# Minibinder variants against a Tox-GHH domain-containing protein

The target is a Tox-GHH domain-containing protein from Bacillota.

Target sequence: MPKPSPYKQLGNKTKKKLEDKVNNRTITNEEWKRLEWNKRLARRRDAGVKEFRQQEKRRMKNGEPKTRNWSQEQKEAILSNKVPSYNEKTITGHHAYSVSKYPHLANRGEIIYPATVKEHITRWHGGSYRRSLPGKPYNPRFAEEF

Starting binder sequence: QSLEERLLAMSDADYLAYHRRRLRQQPGMTPRRVRRIMRILEVAMENGPDSDDYDDDEDDEEELDAEDVFELLARLIHQ

The predicted pose of the binder on its target:
Amino acid sequence: MPKPSPYKQLGNKTKKKLEDKVNNRTITNEEWKRLEWNKRLARRRDAGVKEFRQQEKRRMKNGEPKTRNWSQEQKEAILSNKVPSYNEKTITGHHAYSVSKYPHLANRGEIIYPATVKEHITRWHGGSYRRSLPGKPYNPRFAEEF
Amino acid sequence: QSLEERLLAMSDADYLAYHRRRLRQQPGMTPRRVRRIMRILEVAMENGPDSDDYDDDEDDEEELDAEDVFELLARLIHQ
Repeated sequence: MPKPSPYKQLGNKTKKKLEDKVNNRTITNEEWKRLEWNKRLARRRDAGVKEFRQQEKRRMKNGEPKTRNWSQEQKEAILSNKVPSYNEKTITGHHAYSVSKYPHLANRGEIIYPATVKEHITRWHGGSYRRSLPGKPYNPRFAEEF
Repeated sequence: QSLEERLLAMSDADYLAYHRRRLRQQPGMTPRRVRRIMRILEVAMENGPDSDDYDDDEDDEEELDAEDVFELLARLIHQ
């Protein structure tokens, strides 16, 4: 079940404006709650992506099926606790469940799919936010189709 | 070569231009809305799909997150 975020995600301009208000002691209670929620959500988002990389690292070490075909350089990055890249762009991964609609799942590595944005959009085969990107399911409980 | 294969093979600049053209053709699409959608796509392609490293607009009354943008663009490809 989705649990929509109570506050809209903040972009750079709004975040900077609100941070300035904290420093100037002019921030309202609602603005402060918005800023704090944004921080909480960012931490959960980052934790999910990090957990995915640890899960993939374990798969590599155990000889288990990986979630995508990694180049040798990308494997070395994951094994060294670094973010893999392709054409100088990081492969951080996509949340299979929208962070805004499923903030309670945002920290789970099981719902992260290692795809570029171009791959995600171009190979998308439905309106379901639960559908995976192309590739093998890495968690059978969240079965995904391509 | 399928459309999917052509799109994946495009440079990022051509990929962005493709989506901009298709958005401009959609009913009810204003230049401001096209610019907003394209900015979200561009930031996501550069920094990752969950990046909040974009300039938001004070007049943005409609909530439009990146996943909604991706679904819209995907639907336009797969009509």

All structures and binding outcomes here are computed predictions, with no experimental support.

## 1. Asp52→Tyr

Binder Asp52, in the long loop between helices 3 and 4, forms salt bridges with target Lys15 and Arg45. The Asp52→Tyr variant is predicted to bind about as tightly as the starting design, which remains the current lead. Tyr52 finds no stable partner, suggesting that these salt bridges contribute little overall.

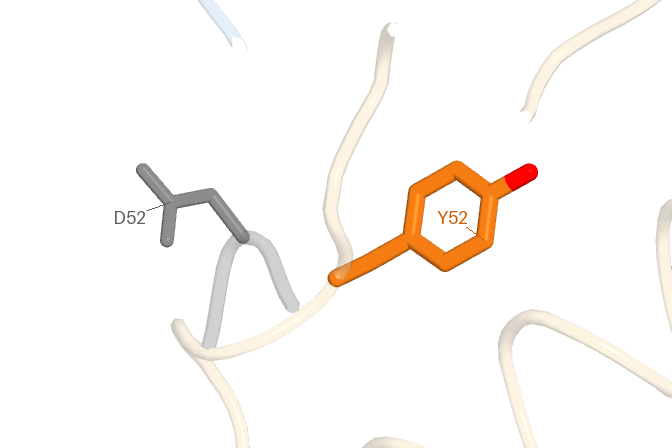
Asp52→Tyr, with the old binder superposed on the new pose, the old side chain gray and the new orange; target residues, blue in close-ups, are too distant to appear. Dashes in these pictures mark polar contacts in a single prediction; the text goes by what most predictions agree on, which may be fewer bonds.

## 2. Tyr54→Leu

Binder loop residue Tyr54 rests against target Gly11 and shares a backbone hydrogen bond with target Asn12. After Tyr54→Leu, the binder is expected to hold the target about as tightly as the current lead, which is retained. Leu54 loses the Gly11 contact but keeps the backbone bond, so the ring appears dispensable.

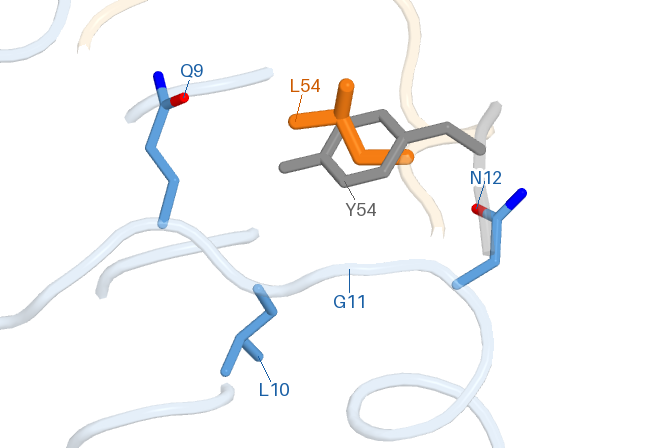
Tyr54→Leu with target Gln9, Leu10, Gly11 and Asn12.

## 3. Asp12→Ser, Glu58→Ile and Asp60→Asn

Binder Asp12, in helix 2, pairs with target Lys89 and Lys118. In the loop, Glu58 grazes target Lys17, and the Asp60 backbone hydrogen-bonds to target Lys8. The predicted outcome is essentially no change in target engagement, and the current lead stands. None of the new residues keeps a stable contact, so the original interactions may be peripheral.

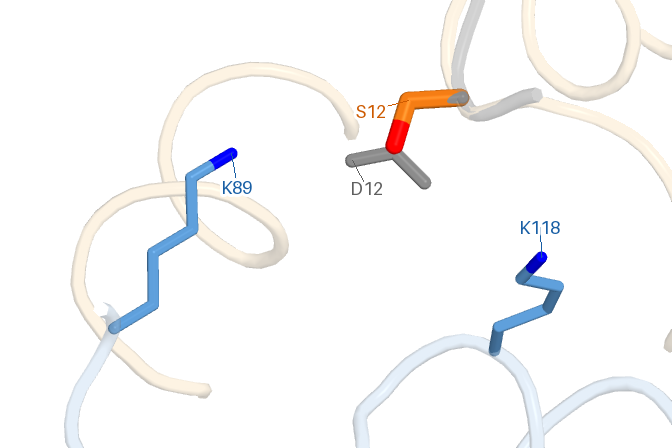
Asp12→Ser with target Lys89 and Lys118.

## 4. Asp52→Thr

This replacement again removes the salt bridges from binder Asp52 to target Lys15 and Arg45. Asp52→Thr is predicted to be favorable for binding, and the variant becomes the current lead. Thr52 hydrogen-bonds to the backbone of target Leu10. Since tyrosine also removes the charge but brings no gain, the benefit probably comes from a small polar side chain fitting close to the target backbone.

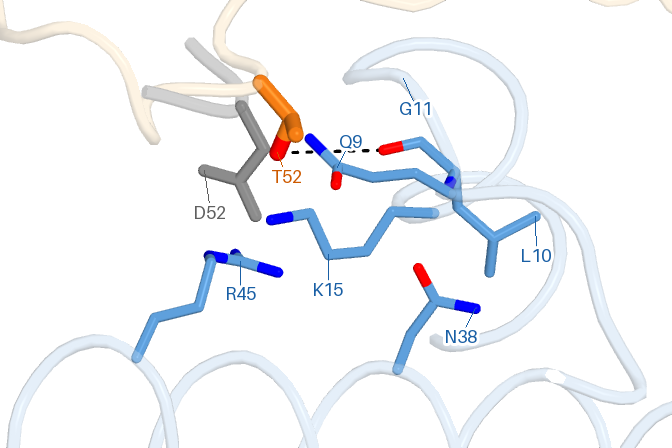
Asp52→Thr with target Gln9, Leu10, Gly11, Lys15, Asn38 and Arg45.

## 5. Asp50→Asn, Glu63→Pro and Glu67→Asp

In the binder loop, Asp50 forms a salt bridge with target Arg45 and Glu63 lies against target Lys8. Glu67, in helix 4, only brushes target Ser98 and Val99. With these replacements, the binder is predicted to bind more tightly, and all are carried forward.

Asn50 and Pro63 keep the packing of their predecessors, although the salt bridge disappears. The shorter Asp67 hydrogen-bonds to target Ser98 and the Val99 backbone. These bonds may help, as may a loop stiffened by proline, but the contributions cannot be separated.

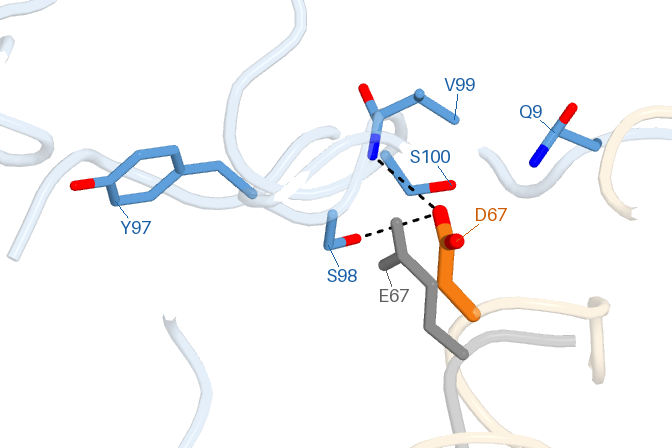
Glu67→Asp with target Gln9, Tyr97, Ser98, Val99 and Ser100.

## 6. Tyr15→Asn

Binder Tyr15, in helix 2, lies against target Lys118 and hydrogen-bonds to its backbone and to Thr122. Predicted binding goes down with Tyr15→Asn, and the current lead is kept. Asn15 still touches Lys118 but makes neither hydrogen bond. The loss could reflect either those bonds or the missing aromatic surface.

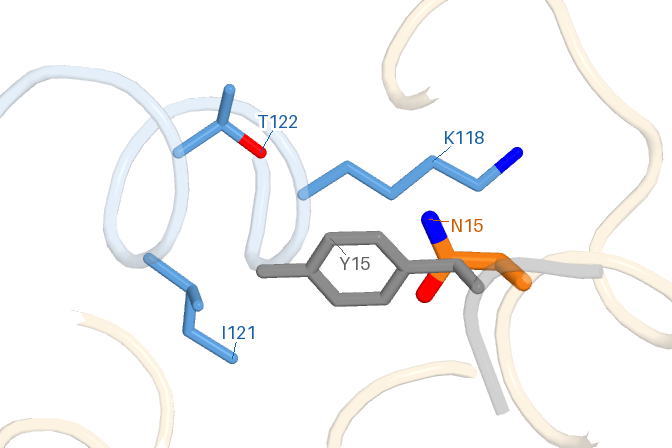
Tyr15→Asn with target Lys118, Ile121 and Thr122.

## 7. Asp56→Asn, Asp67→Asn and Phe70→Asn

Binder loop residue Asp56 hydrogen-bonds to the backbone of target Gly11, Lys13 and Thr14, and to the Thr14 side chain. In helix 4, Asp67 bonds to target Ser98 and Val99, while Phe70 nestles among target His94, Val117, His120 and Ile121. The modelled complex is far weaker than that of the current lead, and the variant is discarded.

Asn56 shifts to target Lys8, Asn67 loses its hydrogen bonds, and Asn70 retains only Ile121 packing and a hydrogen bond to His94. The original Asp56 sits at the start of a target helix, where exposed backbone NH groups suit a carboxylate. Losing that arrangement and losing the Phe70 ring are both plausible causes.

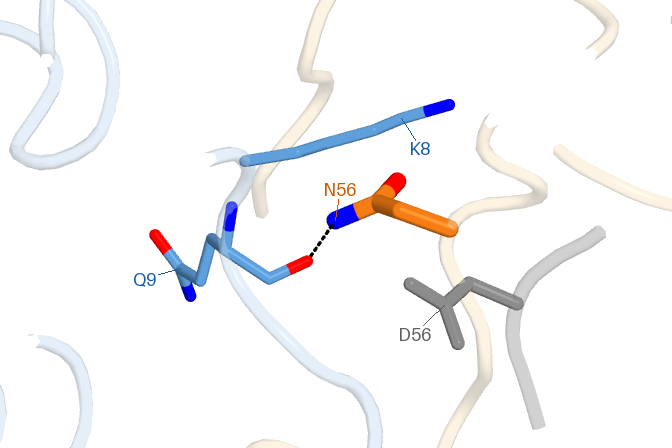
Asp56→Asn with target Lys8 and Gln9, the old binder superposed on the new pose.

## 8. Glu4→Ile, Asp53→Glu and Leu73→Ile

Binder Glu4, in helix 1, touches target Thr122 and pairs with Arg123. Loop residue Asp53 hydrogen-bonds to target Asn12, and Leu73 in helix 4 contacts target Ile121. After these replacements, the binder is expected to hold the target much more loosely than the current lead, so none is kept.

Ile4 retains only Thr122, Glu53 scarcely reaches Asn12, and Ile73 still meets Ile121. Binder Leu8 and Tyr15 also lose interactions with target Lys118, hinting at a wider shift that cannot be assigned to one replacement.

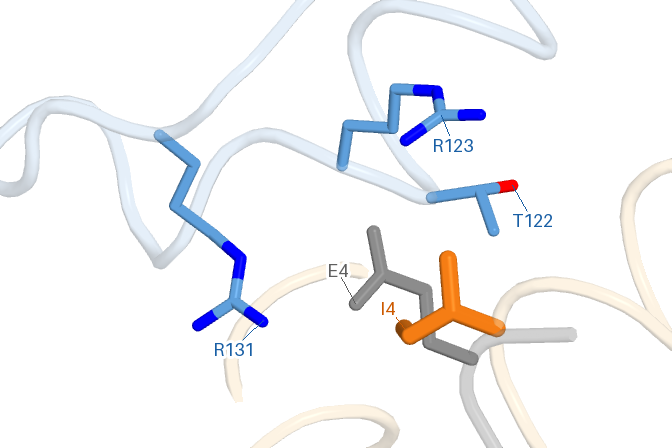
Glu4→Ile with target Thr122, Arg123 and Arg131.

## 9. Ala44→Val and Ala74→Val

Binder Ala44, in helix 3, touches target Val117, and Ala74, in helix 4, touches target Ile121 and Trp124. The predicted outcome is improved engagement, and this variant becomes the current lead. Val44 stays on Val117, while Val74 contacts Ile121 and His125. Slightly larger nonpolar side chains probably fill the space along this target helix better, though either replacement could be responsible.

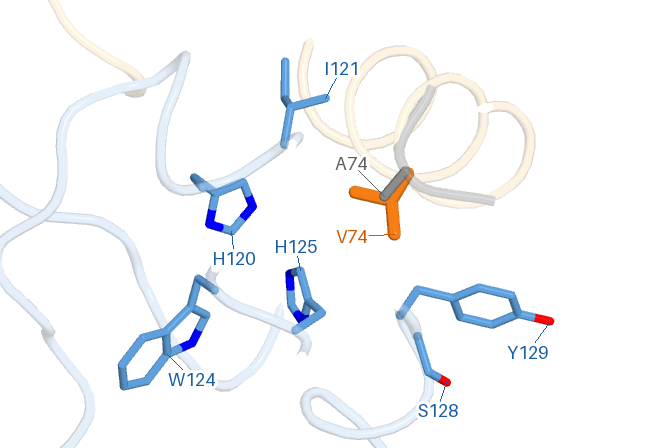
Ala74→Val with target His120, Ile121, Trp124, His125, Ser128 and Tyr129.

## 10. Ser11→Tyr and Asp56→Gln

Binder Ser11, in the loop before helix 2, has marginal contact with target Lys118, while Asp56 bonds to target Gly11, Lys13 and Thr14. The pair of replacements is predicted to be strongly unfavorable for binding and is not adopted. Tyr11 has no stable partner, and Gln56 merely grazes Gly11. The longer, neutral glutamine probably cannot cap the target helix as aspartate does, although a cost from Tyr11 is not excluded.

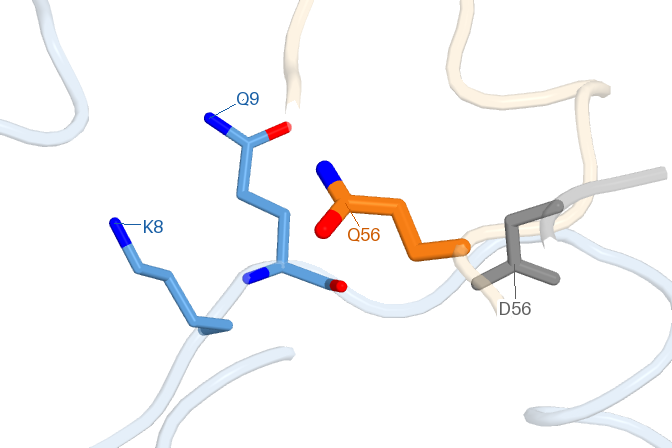
Asp56→Gln with target Lys8 and Gln9, the old binder superposed on the new pose.

## 11. Asn50→Tyr, Asp67→Glu and Val74→Ala

Binder Asn50 contacts target Arg45, Asp67 now hydrogen-bonds to target Val99 and Ser100, and Val74 lies against target Ile121 and His125. With these replacements, the binder appears in the model to bind less tightly, and the current lead stays.

Tyr50 extends to target Gln9, His95 and Val99, Glu67 preserves the hydrogen bonds, and Ala74 touches only Trp124. The added contacts do not explain the decline. Poorer packing at position 74 might, but that replacement is not isolated.

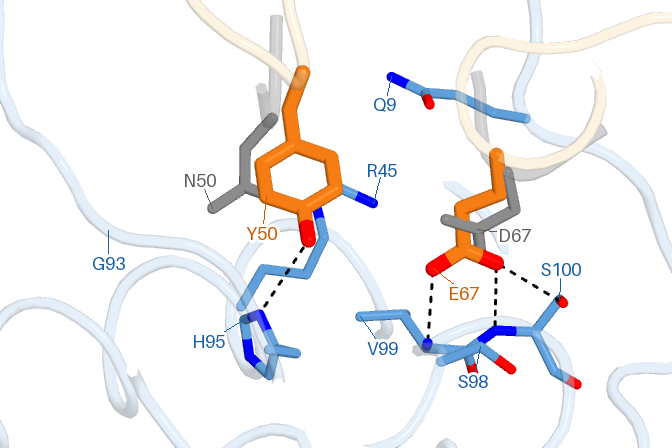
Asp67→Glu and Asn50→Tyr with target Gln9, Arg45, Gly93, His95, Ser98, Val99 and Ser100.

## 12. Pro49→Thr, Asp56→Val and Asp65→Tyr

In the binder loop, Pro49 sits against target His94 and Val117, Asp56 caps the target helix near Thr14, and Asp65 contacts target Lys8 and bonds to the Gln9 backbone. Predicted binding falls sharply relative to the current lead, and the variant is dropped.

Thr49 only skims target Thr92 and Val117, Val56 disengages, and Tyr65 touches Gln9 without the hydrogen bond. The loop thus loses several footholds together, which probably accounts for the large effect.

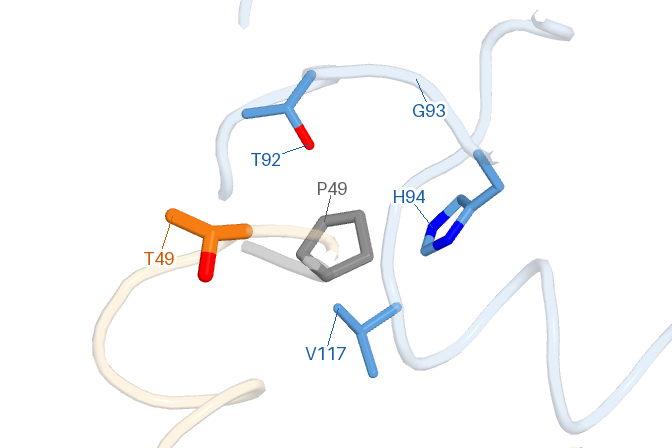
Pro49→Thr with target Thr92, Gly93, His94 and Val117.

## 13. Tyr15→Phe

Binder Tyr15 lies against target Lys118 and hydrogen-bonds to Thr122. The Tyr15→Phe complex is predicted to be about as tight as that of the current lead, which keeps its tyrosine. Phe15 lacks the hydrogen bond but contacts both Lys118 and Ile121. Taken with the loss seen for asparagine, this suggests that the ring matters more than the hydroxyl.

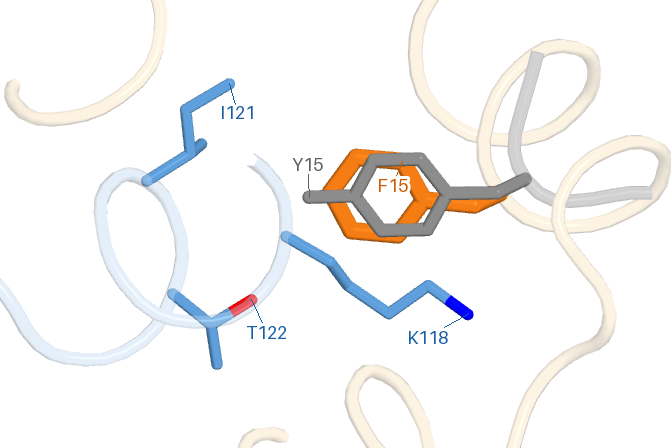
Tyr15→Phe with target Lys118, Ile121 and Thr122.

## 14. Leu8→Val

Binder Leu8, in helix 1, fits against target Lys118, Glu119 and Thr122. After Leu8→Val, the binder is expected to hold the target far more loosely, and leucine is retained. Val8 reaches only Thr122, and binder Pro49 and Phe70 lose contact with target Val117 and His94, respectively. The shorter, β-branched side chain probably seats helix 1 less well, with effects across the interface.

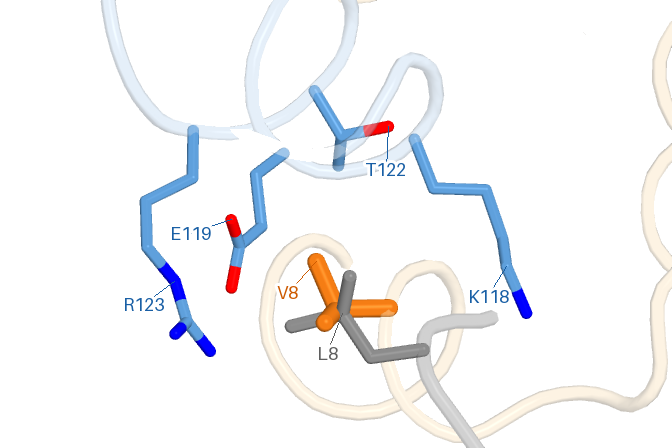
Leu8→Val with target Lys118, Glu119, Thr122 and Arg123.

## 15. Glu4→Asp

Binder Glu4 touches target Thr122 and forms a salt bridge with Arg123. The computed outcome of Glu4→Asp is no appreciable change in engagement, leaving the current lead in place. The shorter Asp4 hardly reaches either residue. The salt bridge therefore seems dispensable, and its loss alone is unlikely to explain the large drop in variant 8.

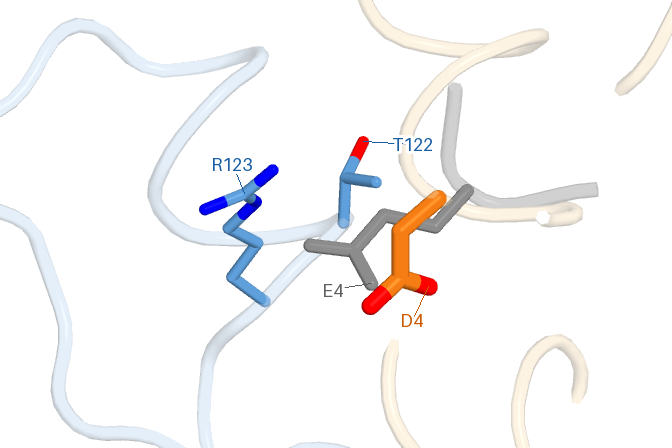
Glu4→Asp with target Thr122 and Arg123.

## 16. Leu8→Phe, Asp56→Ser and Asp65→Gly

Binder Leu8 contacts target Lys118, Glu119 and Thr122, while Asp56 and Asp65 attach the loop to the target segment from Lys8 to Thr14. The combination is predicted to be unfavorable for binding and is set aside.

Phe8 keeps the leucine contacts and adds target Arg123 and Glu145. Ser56 makes only glancing contact, and Gly65 has no stable partner. The lost loop hydrogen bonds are a likely cause, leaving the effect of phenylalanine itself unresolved.

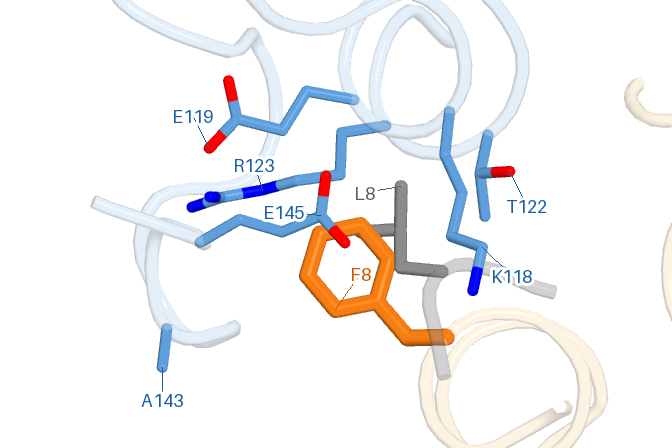
Leu8→Phe with target Lys118, Glu119, Thr122, Arg123, Ala143 and Glu145.

## 17. Leu8→Val, Tyr54→Trp and Glu71→Ile

Binder Leu8 lies on target Lys118, Glu119 and Thr122, and Tyr54 meets target Gly11 and Asn12. Glu71, in helix 4, lightly touches target Lys101 and Tyr129. With these replacements, the binder is predicted to bind less tightly than the current lead, which is unchanged.

Val8 contacts Glu119, Thr122 and Arg123 but again misses Lys118. Trp54 keeps the backbone bond and adds target Gln9, while Ile71 has no lasting contact. Val8 is the likely liability, given its effect alone, and the other replacements may soften the loss.

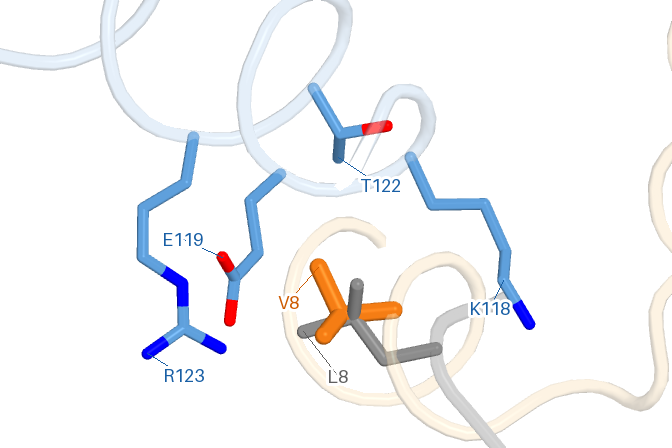
Leu8→Val with target Lys118, Glu119, Thr122 and Arg123.

## Final design and target preferences

Variant 9 is the best design overall, combining Ala44→Val, Asp50→Asn, Asp52→Thr, Glu63→Pro, Glu67→Asp and Ala74→Val. It is predicted to bind far better than the starting design, and its interface is modelled with confidence.

Final binder sequence: QSLEERLLAMSDADYLAYHRRRLRQQPGMTPRRVRRIMRILEVVMENGPNSTDYDDDEDDEEPLDADDVFELLVRLIHQ

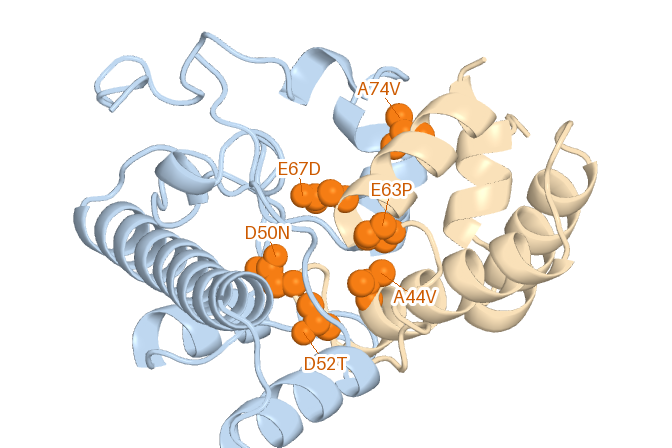
The final complex, with the target pale blue, the binder pale orange and side chains that differ from the start as orange spheres.

The predictions favor nonpolar coverage of the target helix from Val117 to His125. The clearest evidence is for leucine at binder position 8 and an aromatic ring at 15. Valines at 44 and 74 are favored as a pair, while Pro49 and Phe70, replaced only in combinations, appear worth preserving.

In the binder's long loop and the adjoining part of helix 4, the predictions favor short polar side chains that hydrogen-bond to the target. These include Thr52, which bonds to target Lys15 in the final model, and, on less direct evidence, Asp56, Asp65 and Asp67. Every variant lacking Asp56 is predicted to bind more weakly, although each also carries other replacements.

The salt bridges from binder positions 4, 12 and 52 appear expendable, as does the ring at 54. The changes to avoid, according to the predictions, are shortening Leu8 to valine, exchanging the ring at 15 for a small polar group, and removing the carboxylate at 56.